# Tuning an antibody against valine--tRNA ligase

The target, from a gammaproteobacterial valine--tRNA ligase: MDGAELLIPMAGFIDKDAEIARLAKEMAKLDGEIAAIEGKLSNEGFVSRAPEAVVAKERDRLAACKEGKVKLQEQQATIAAL

The starting antibody Fv: VH: EVQLVESGGGLVQPGGSLRLSCAASGFTFNNYDIHWVRQAPGKGLEWVAYIDPYAGFTSYADSVKGRFTISADTSKNTAYLQMNSLRAEDTAVYYCARGSWLLGGAIDYWGQGTLVTVSS VL: DIQMTQSPSSLSASVGDRVTITCRASQSDSYIDAWYQQKPGKAPKLLIYSVKNLQSGVPSRFSGSRSGTDFTLTISSLQPEDFATYYCQQNYGLTFTFGQGTKVEIK

This is the structural model for those sequences.
Amino acid sequence: MDGAELLIPMAGFIDKDAEIARLAKEMAKLDGEIAAIEGKLSNEGFVSRAPEAVVAKERDRLAACKEGKVKLQEQQATIAAL
Amino acid sequence: EVQLVESGGGLVQPGGSLRLSCAASGFTFNNYDIHWVRQAPGKGLEWVAYIDPYAGFTSYADSVKGRFTISADTSKNTAYLQMNSLRAEDTAVYYCARGSWLLGGAIDYWGQGTLVTVSS
Amino acid sequence: DIQMTQSPSSLSASVGDRVTITCRASQSDSYIDAWYQQKPGKAPKLLIYSVKNLQSGVPSRFSGSRSGTDFTLTISSLQPEDFATYYCQQNYGLTFTFGQGTKVEIK
């Protein structure tokens, strides 16, 4: 890992700030997705009339987005503590 | 900015087929529904169909069931309306539009429309 | 599909007038009530969603309300730029229906 080791400490400090910003951007994207799915699932007409499999797919998507956001929050906290 | 650009309109004979495209940009395609809404000359708005691009789920107005197919290619951020067995009463401006469940399912952005004329 | 009756089909009013447009659904359990404005040669524009919520950038003179199966768009003080056709829309999950439209003409 020639040159990469010398860049990693300096790029690691620069990458730390860039990585925190990247994670914040990814979390913001998930927030938008979560809000959209929650909007759909709060609509009584959609939930009561759509096929049960379609509603279940949206509920699974919501759970996956929320879990993904928690993981990104943990990663951001770990990097910030360095 | 949110943009929806329709294409593929034109003149077609009764019984013919036409495929409309809706190129979307400026938003996360999978988070929104895509609608087709048509307006015959001098007439009101008529909802045609929508697709949930993430689930691939579709819904159609009774007037087009069995003749029209809505689809999406999420890798291209594009929705399509395949129109078969076209009739004179299908003559309209066809709008592509975005449905937002953040707004209770309301249609918040519209394209400029593409004209479909079905005439002998 | 759900039947909607929008009234009036047209009206004439002066600048400053209060204008009311009504949609009546054939069923009482509508969940989505939106209003759209369309000017000649232009695509429609969302005004109101979920009965009474103003879309961003829509002037506060526009308001929406619901009483039973009647859904109302009100323009509190008509302006020259409000000359347009207005459509209500309802959604019962999987299907969408527009009213027939109301053309508002400025005297």

The site spans two helical stretches of the target and the region between them. It mixes charged residues (E33, K40, R49, K57, E58, R61) and polar N43 with nonpolar ones (A35, A36, F46, A50, P51, V54). Target residues carry no prefix, while H: and L: mark the antibody's heavy and light chains, each numbered sequentially.

All structures and outcomes here come from a model's predictions, not from measurements. Each variant is compared with its parent, the best design up to that point.

## 1. What does H:D52E do in CDR-H2?

H:D52E ranks lower than the parent. The aspartate forms a salt bridge with K40 while sitting near the like charge of E58. Glutamate adds one methylene, which may upset that balance, but the model cannot place this variant reliably, so the cause is uncertain.

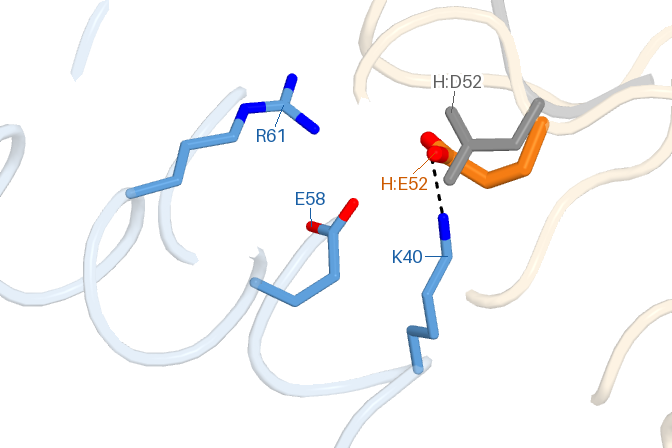
H:D52E near K40, E58 and R61, with the old side chain gray, the new one orange and target residues blue. Here and below, any dashes link polar atoms that lie close in one sampled model; the text follows the consensus of the predictions, so the two can differ.

## 2. How does H:D33A fare in CDR-H1?

H:D33A leaves the ranking about level, and the parent stays. Alanine gives up a salt bridge to K40. Elsewhere, H:Y54 gains contact with E58 and L:L94 loses contact with R49. This particular salt bridge appears dispensable.

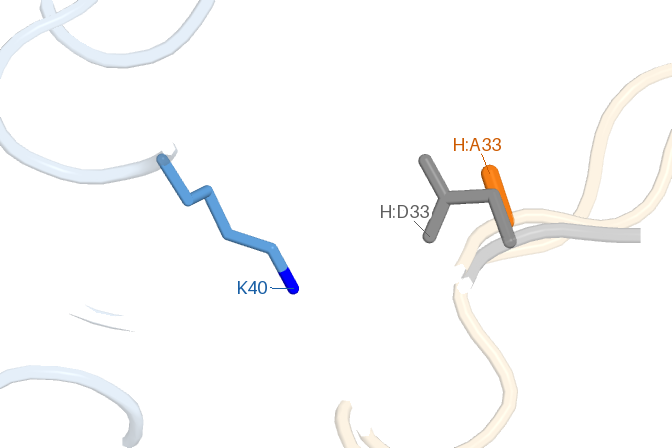
H:D33A beside K40.

## 3. What comes of H:A55S/L:L94F?

H:A55S/L:L94F ranks higher and becomes the parent. In CDR-H2, the alanine only grazes K57, whereas serine rests against V54. In CDR-L3, phenylalanine keeps leucine's contacts with R49 and A50 and adds F46. The salt bridge from H:D33 to K40 drops away.

An aromatic ring meeting F46 is a plausible source of the gain, but neither substitution is tested alone, so the credit belongs to the pair.

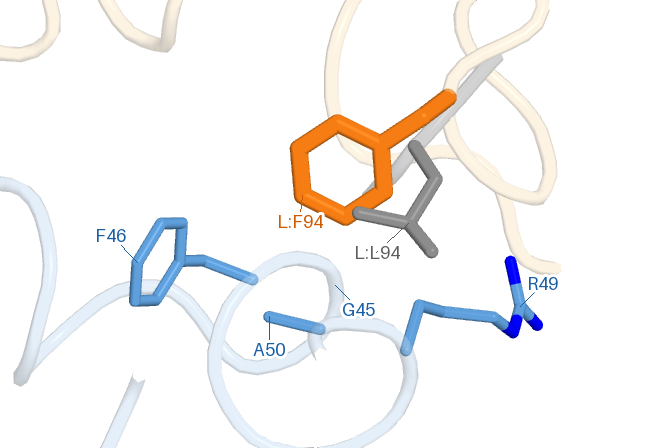
L:L94F with G45, F46, R49 and A50.

## 4. Does H:Y54E suit the site?

With H:Y54E, the antibody is far less likely to bind, by the model. This CDR-H2 tyrosine lies against K57, E58 and R61, whose long side chains offer a surface for a ring. The variant has no dependable predicted pose. Loss of the ring and repulsion from E58 are both possible causes.

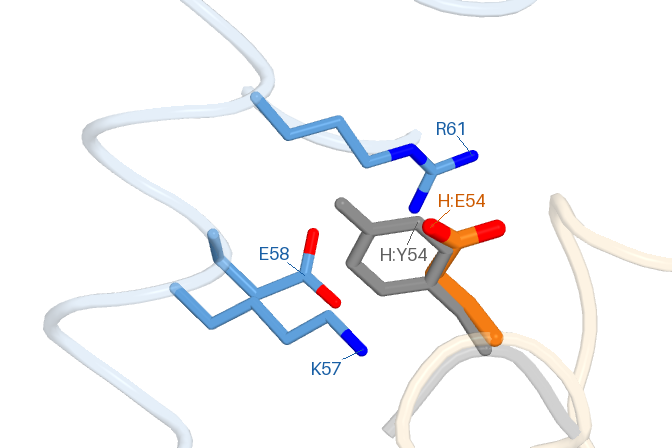
H:Y54E with K57, E58 and R61.

## 5. What happens with H:W101Y in CDR-H3?

H:W101Y ranks far lower. Tryptophan covers G39, K40, N43 and F46, while tyrosine reaches only K40 and N43. Being aromatic is apparently not enough here, and the breadth of the double ring probably matters.

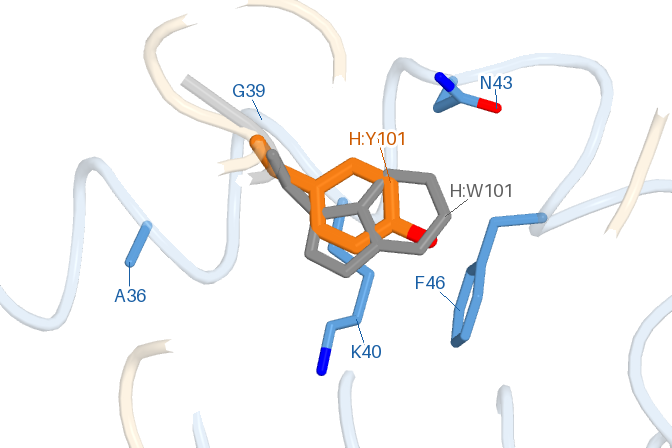
H:W101Y among A36, G39, K40, N43 and F46.

## 6. Where does H:N31F/L:G93A land?

H:N31F/L:G93A ranks about the same as the parent and is not kept. In CDR-H1, asparagine touches E33 and A36, whereas phenylalanine meets E33, I37, R61 and C65. In CDR-L3, alanine settles against R49, which glycine only brushes.

H:T28 also gains a hydrogen bond to E33, and H:D33 regains its salt bridge to K40. The contacts do not explain why these additions bring no benefit.

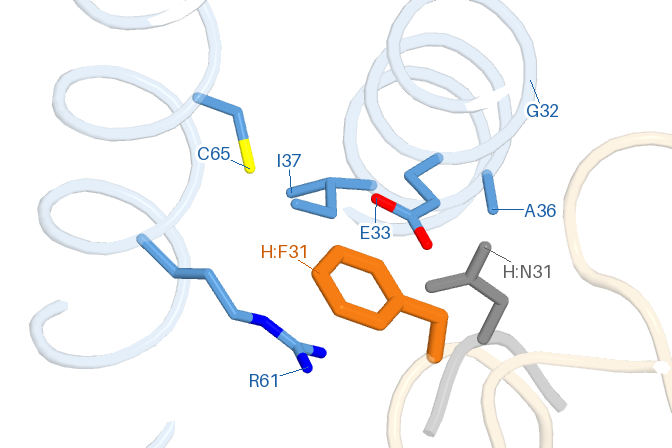
H:N31F with E33, A36, I37, R61 and C65.

## 7. What about H:N31A?

H:N31A lowers the ranking. Asparagine's packing against E33 and A36 gives way to faint contact with those two and R61. H:N30 picks up a hydrogen bond to R61, but alanine seems too short to fill its own spot.

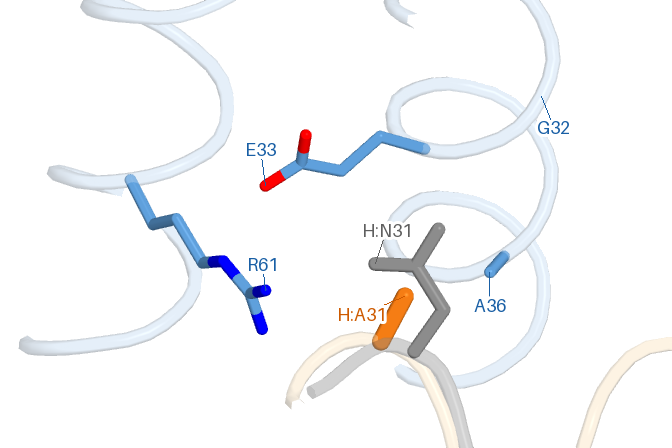
H:N31A near G32, E33, A36 and R61.

## 8. How does the site respond to H:D33Y?

H:D33Y ranks far below the parent. The aspartate is only just in contact with K40 by now, and with tyrosine the model finds no convincing pose. Since alanine is tolerated in the earlier parent, added bulk is a likelier problem than lost charge.

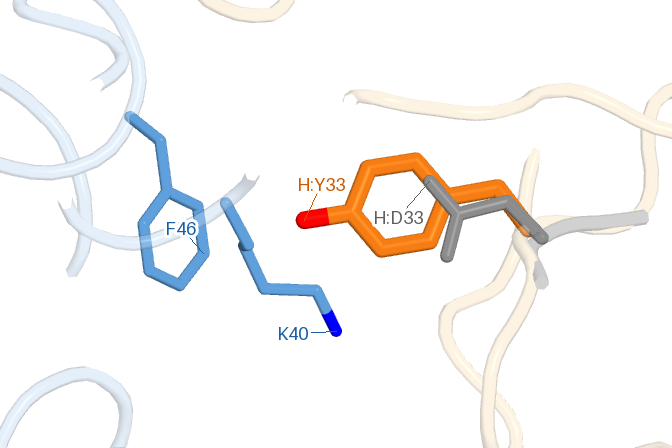
H:D33Y beside K40 and F46.

## 9. What does H:Y54S change?

The model rates H:Y54S less likely to bind. Serine trades the ring's packing on K57, E58 and R61 for hydrogen bonds to K40, E58 and R61. The backbone hydrogen bond between H:N30 and R61 disappears, as does the contact of H:S55 with V54. Together with H:Y54E, this suggests that polar groups cannot replace the ring's broad surface.

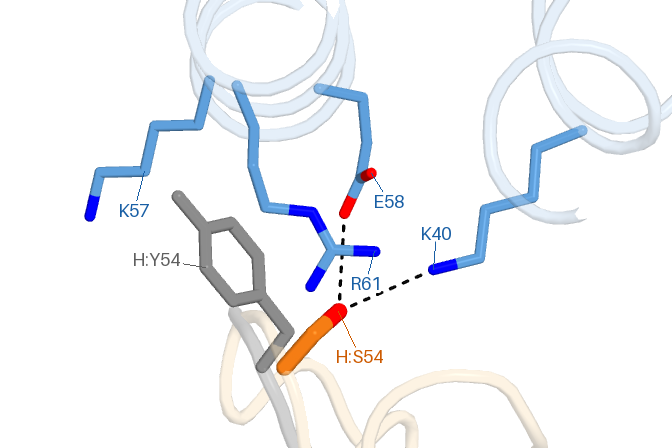
H:Y54S with K40, K57, E58 and R61.

## 10. How does H:N31D compare?

H:N31D ranks far lower. Aspartate has nearly the shape of asparagine, still touches E33 and forms a salt bridge with R61. However, it loses A36 and puts a negative charge next to E33. That repulsion may outweigh the new bridge.

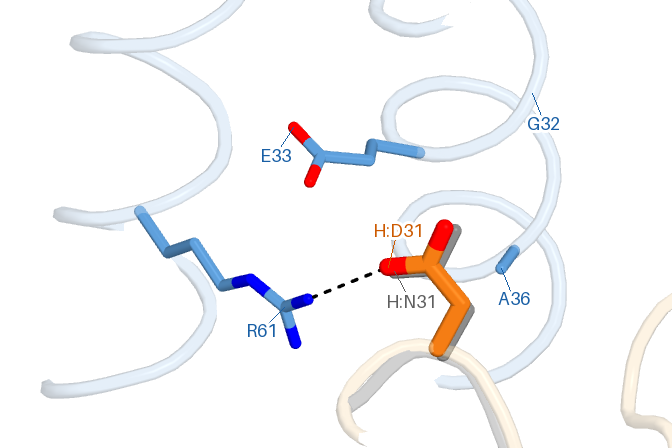
H:N31D near G32, E33, A36 and R61.

## 11. What is the effect of L:Y92M in CDR-L3?

L:Y92M makes little difference to the ranking, so tyrosine stays. The ring lies against R49, while methionine hardly reaches it. In this parent, that packing seems to contribute little.

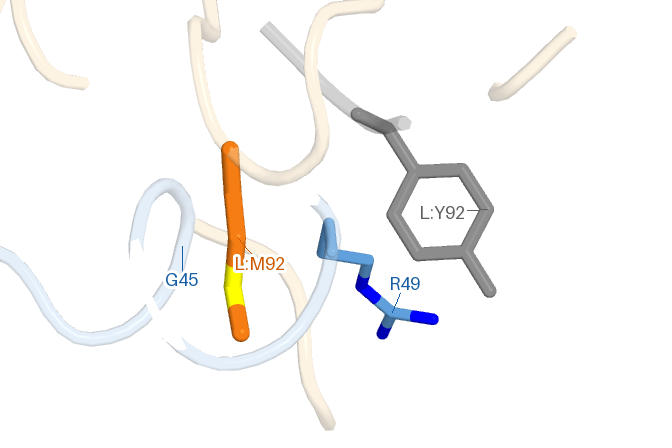
L:Y92M beside G45 and R49.

## 12. What does L:I32N do in CDR-L1?

L:I32N makes the antibody more likely to bind, by the model, and is carried forward. Isoleucine has no consistent contact with the target, whereas asparagine forms a hydrogen bond to N43. Amides can both donate and accept hydrogen bonds, so giving N43 such a partner plausibly explains the gain.

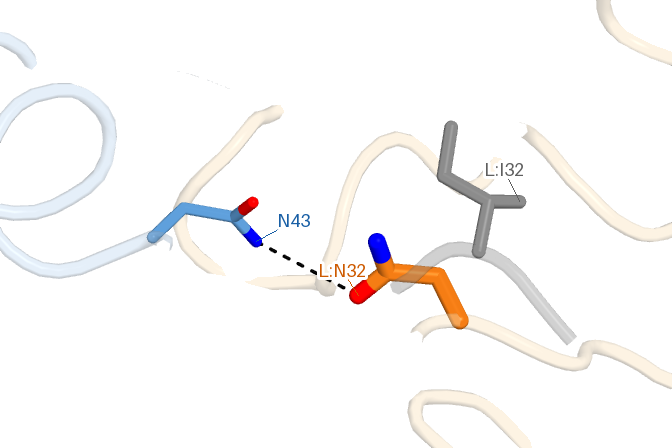
L:I32N next to N43.

## 13. How does H:N31D/L:Y31W fare?

H:N31D/L:Y31W falls far below the new parent. Aspartate keeps the contacts with E33 and A36 and bridges to R61, but again brings like charges together at E33. In CDR-L1, tyrosine touches E44, while tryptophan finds no lasting contact. H:N31D is costly alone in the previous parent, so the share due to L:Y31W is unclear.

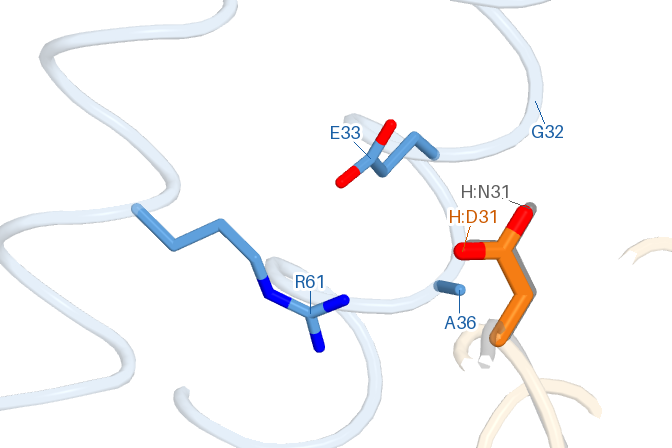
The H:N31D substitution of this pair, with G32, E33, A36 and R61.

## 14. What follows from H:F57L in CDR-H2?

H:F57L ranks higher and joins the parent. Phenylalanine touches P51 and V54, and leucine keeps only P51, but H:Y54 gains a backbone hydrogen bond to K57. The smaller side chain may let the loop settle better against the helix.

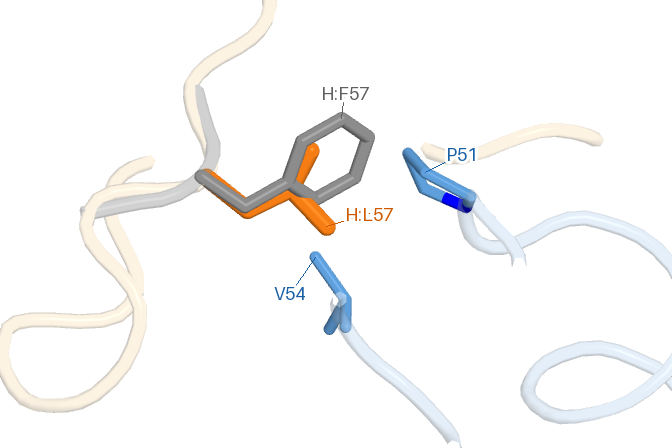
H:F57L with P51 and V54.

## 15. How does H:N31D behave in this parent?

H:N31D ranks lower here too. Packing on E33 and A36 is replaced by a close approach to the like charge of E33. L:Y92 gains contact with G45 and a backbone hydrogen bond to R49, and L:G93 gains one to N43. Meanwhile H:L57 loses P51, H:W101 loses F46 and L:N32 loses its bond to N43.

Across these shifting contacts, the acid beside E33 is common to every H:N31D variant, making it the likeliest cause.

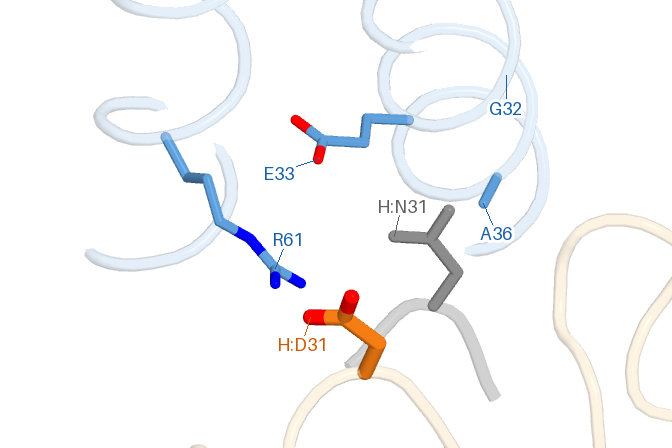
H:N31D among G32, E33, A36 and R61.

## 16. What comes of H:D52E/L:N32T?

By the model, H:D52E/L:N32T is far less likely to bind. Glutamate retains the salt bridge to K40 and adds packing there, while remaining close to E58. Threonine only skims N43, losing asparagine's hydrogen bond. Both may contribute, since H:D52E ranks lower alone and asparagine's arrival at this light-chain position raises the ranking.

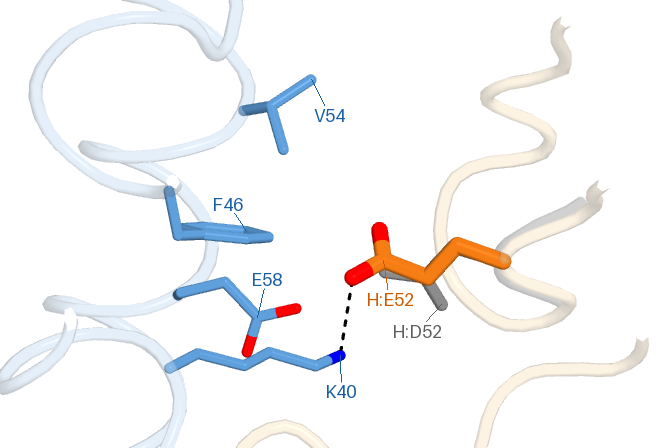
H:D52E with K40, F46, V54 and E58.

## 17. Does L:Y92D suit the site?

L:Y92D ranks far lower. In this parent, tyrosine both packs against R49 and hydrogen-bonds to it. Aspartate keeps contact and forms a salt bridge, yet H:W101 and L:F94 both lose F46, and H:S55 loses V54. Methionine's earlier tolerance suggests that the cost lies in this wider disturbance more than in losing the ring.

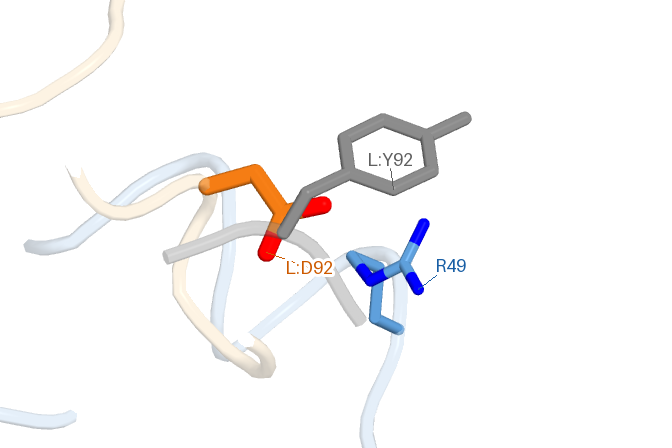
L:Y92D beside R49.

## The final design and what the target wants

The best design carries H:A55S/H:F57L/L:I32N/L:L94F: VH: EVQLVESGGGLVQPGGSLRLSCAASGFTFNNYDIHWVRQAPGKGLEWVAYIDPYSGLTSYADSVKGRFTISADTSKNTAYLQMNSLRAEDTAVYYCARGSWLLGGAIDYWGQGTLVTVSS VL: DIQMTQSPSSLSASVGDRVTITCRASQSDSYNDAWYQQKPGKAPKLLIYSVKNLQSGVPSRFSGSRSGTDFTLTISSLQPEDFATYYCQQNYGFTFTFGQGTKVEIK

It ranks far higher than the start, and the model is confident in its interface.

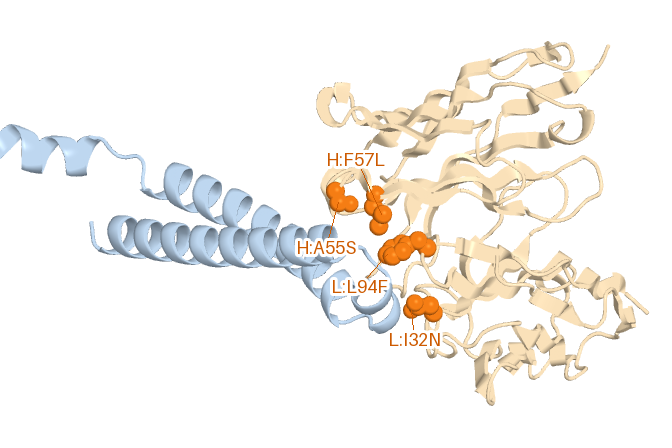
The final complex, with the target pale blue, the binder pale orange and side chains that differ from the start as orange spheres.

The predictions favor large aromatics at two anchors: H:W101 across K40, N43 and F46, and H:Y54 along K57, E58 and R61. Around them, they favor neutral amides at H:N31, against E33 and A36, and at L:N32, bonded to N43. The short acid H:D52 pairs with K40, and leucine is preferred to phenylalanine at H:L57, beside P51.

L:F94, on F46, R49 and A50, and H:S55, on V54, are favored as a pair. L:Y92 on R49 and the untested H:L102 on A35 complete the interface.

The predictions argue against acids in place of H:N31, H:Y54 or L:Y92, against shrinking either anchor or H:N31, and against lengthening H:D52 or putting a bulky ring at H:D33. In these models, a new salt bridge or hydrogen bond does not pay when it comes with lost packing or a like charge next door.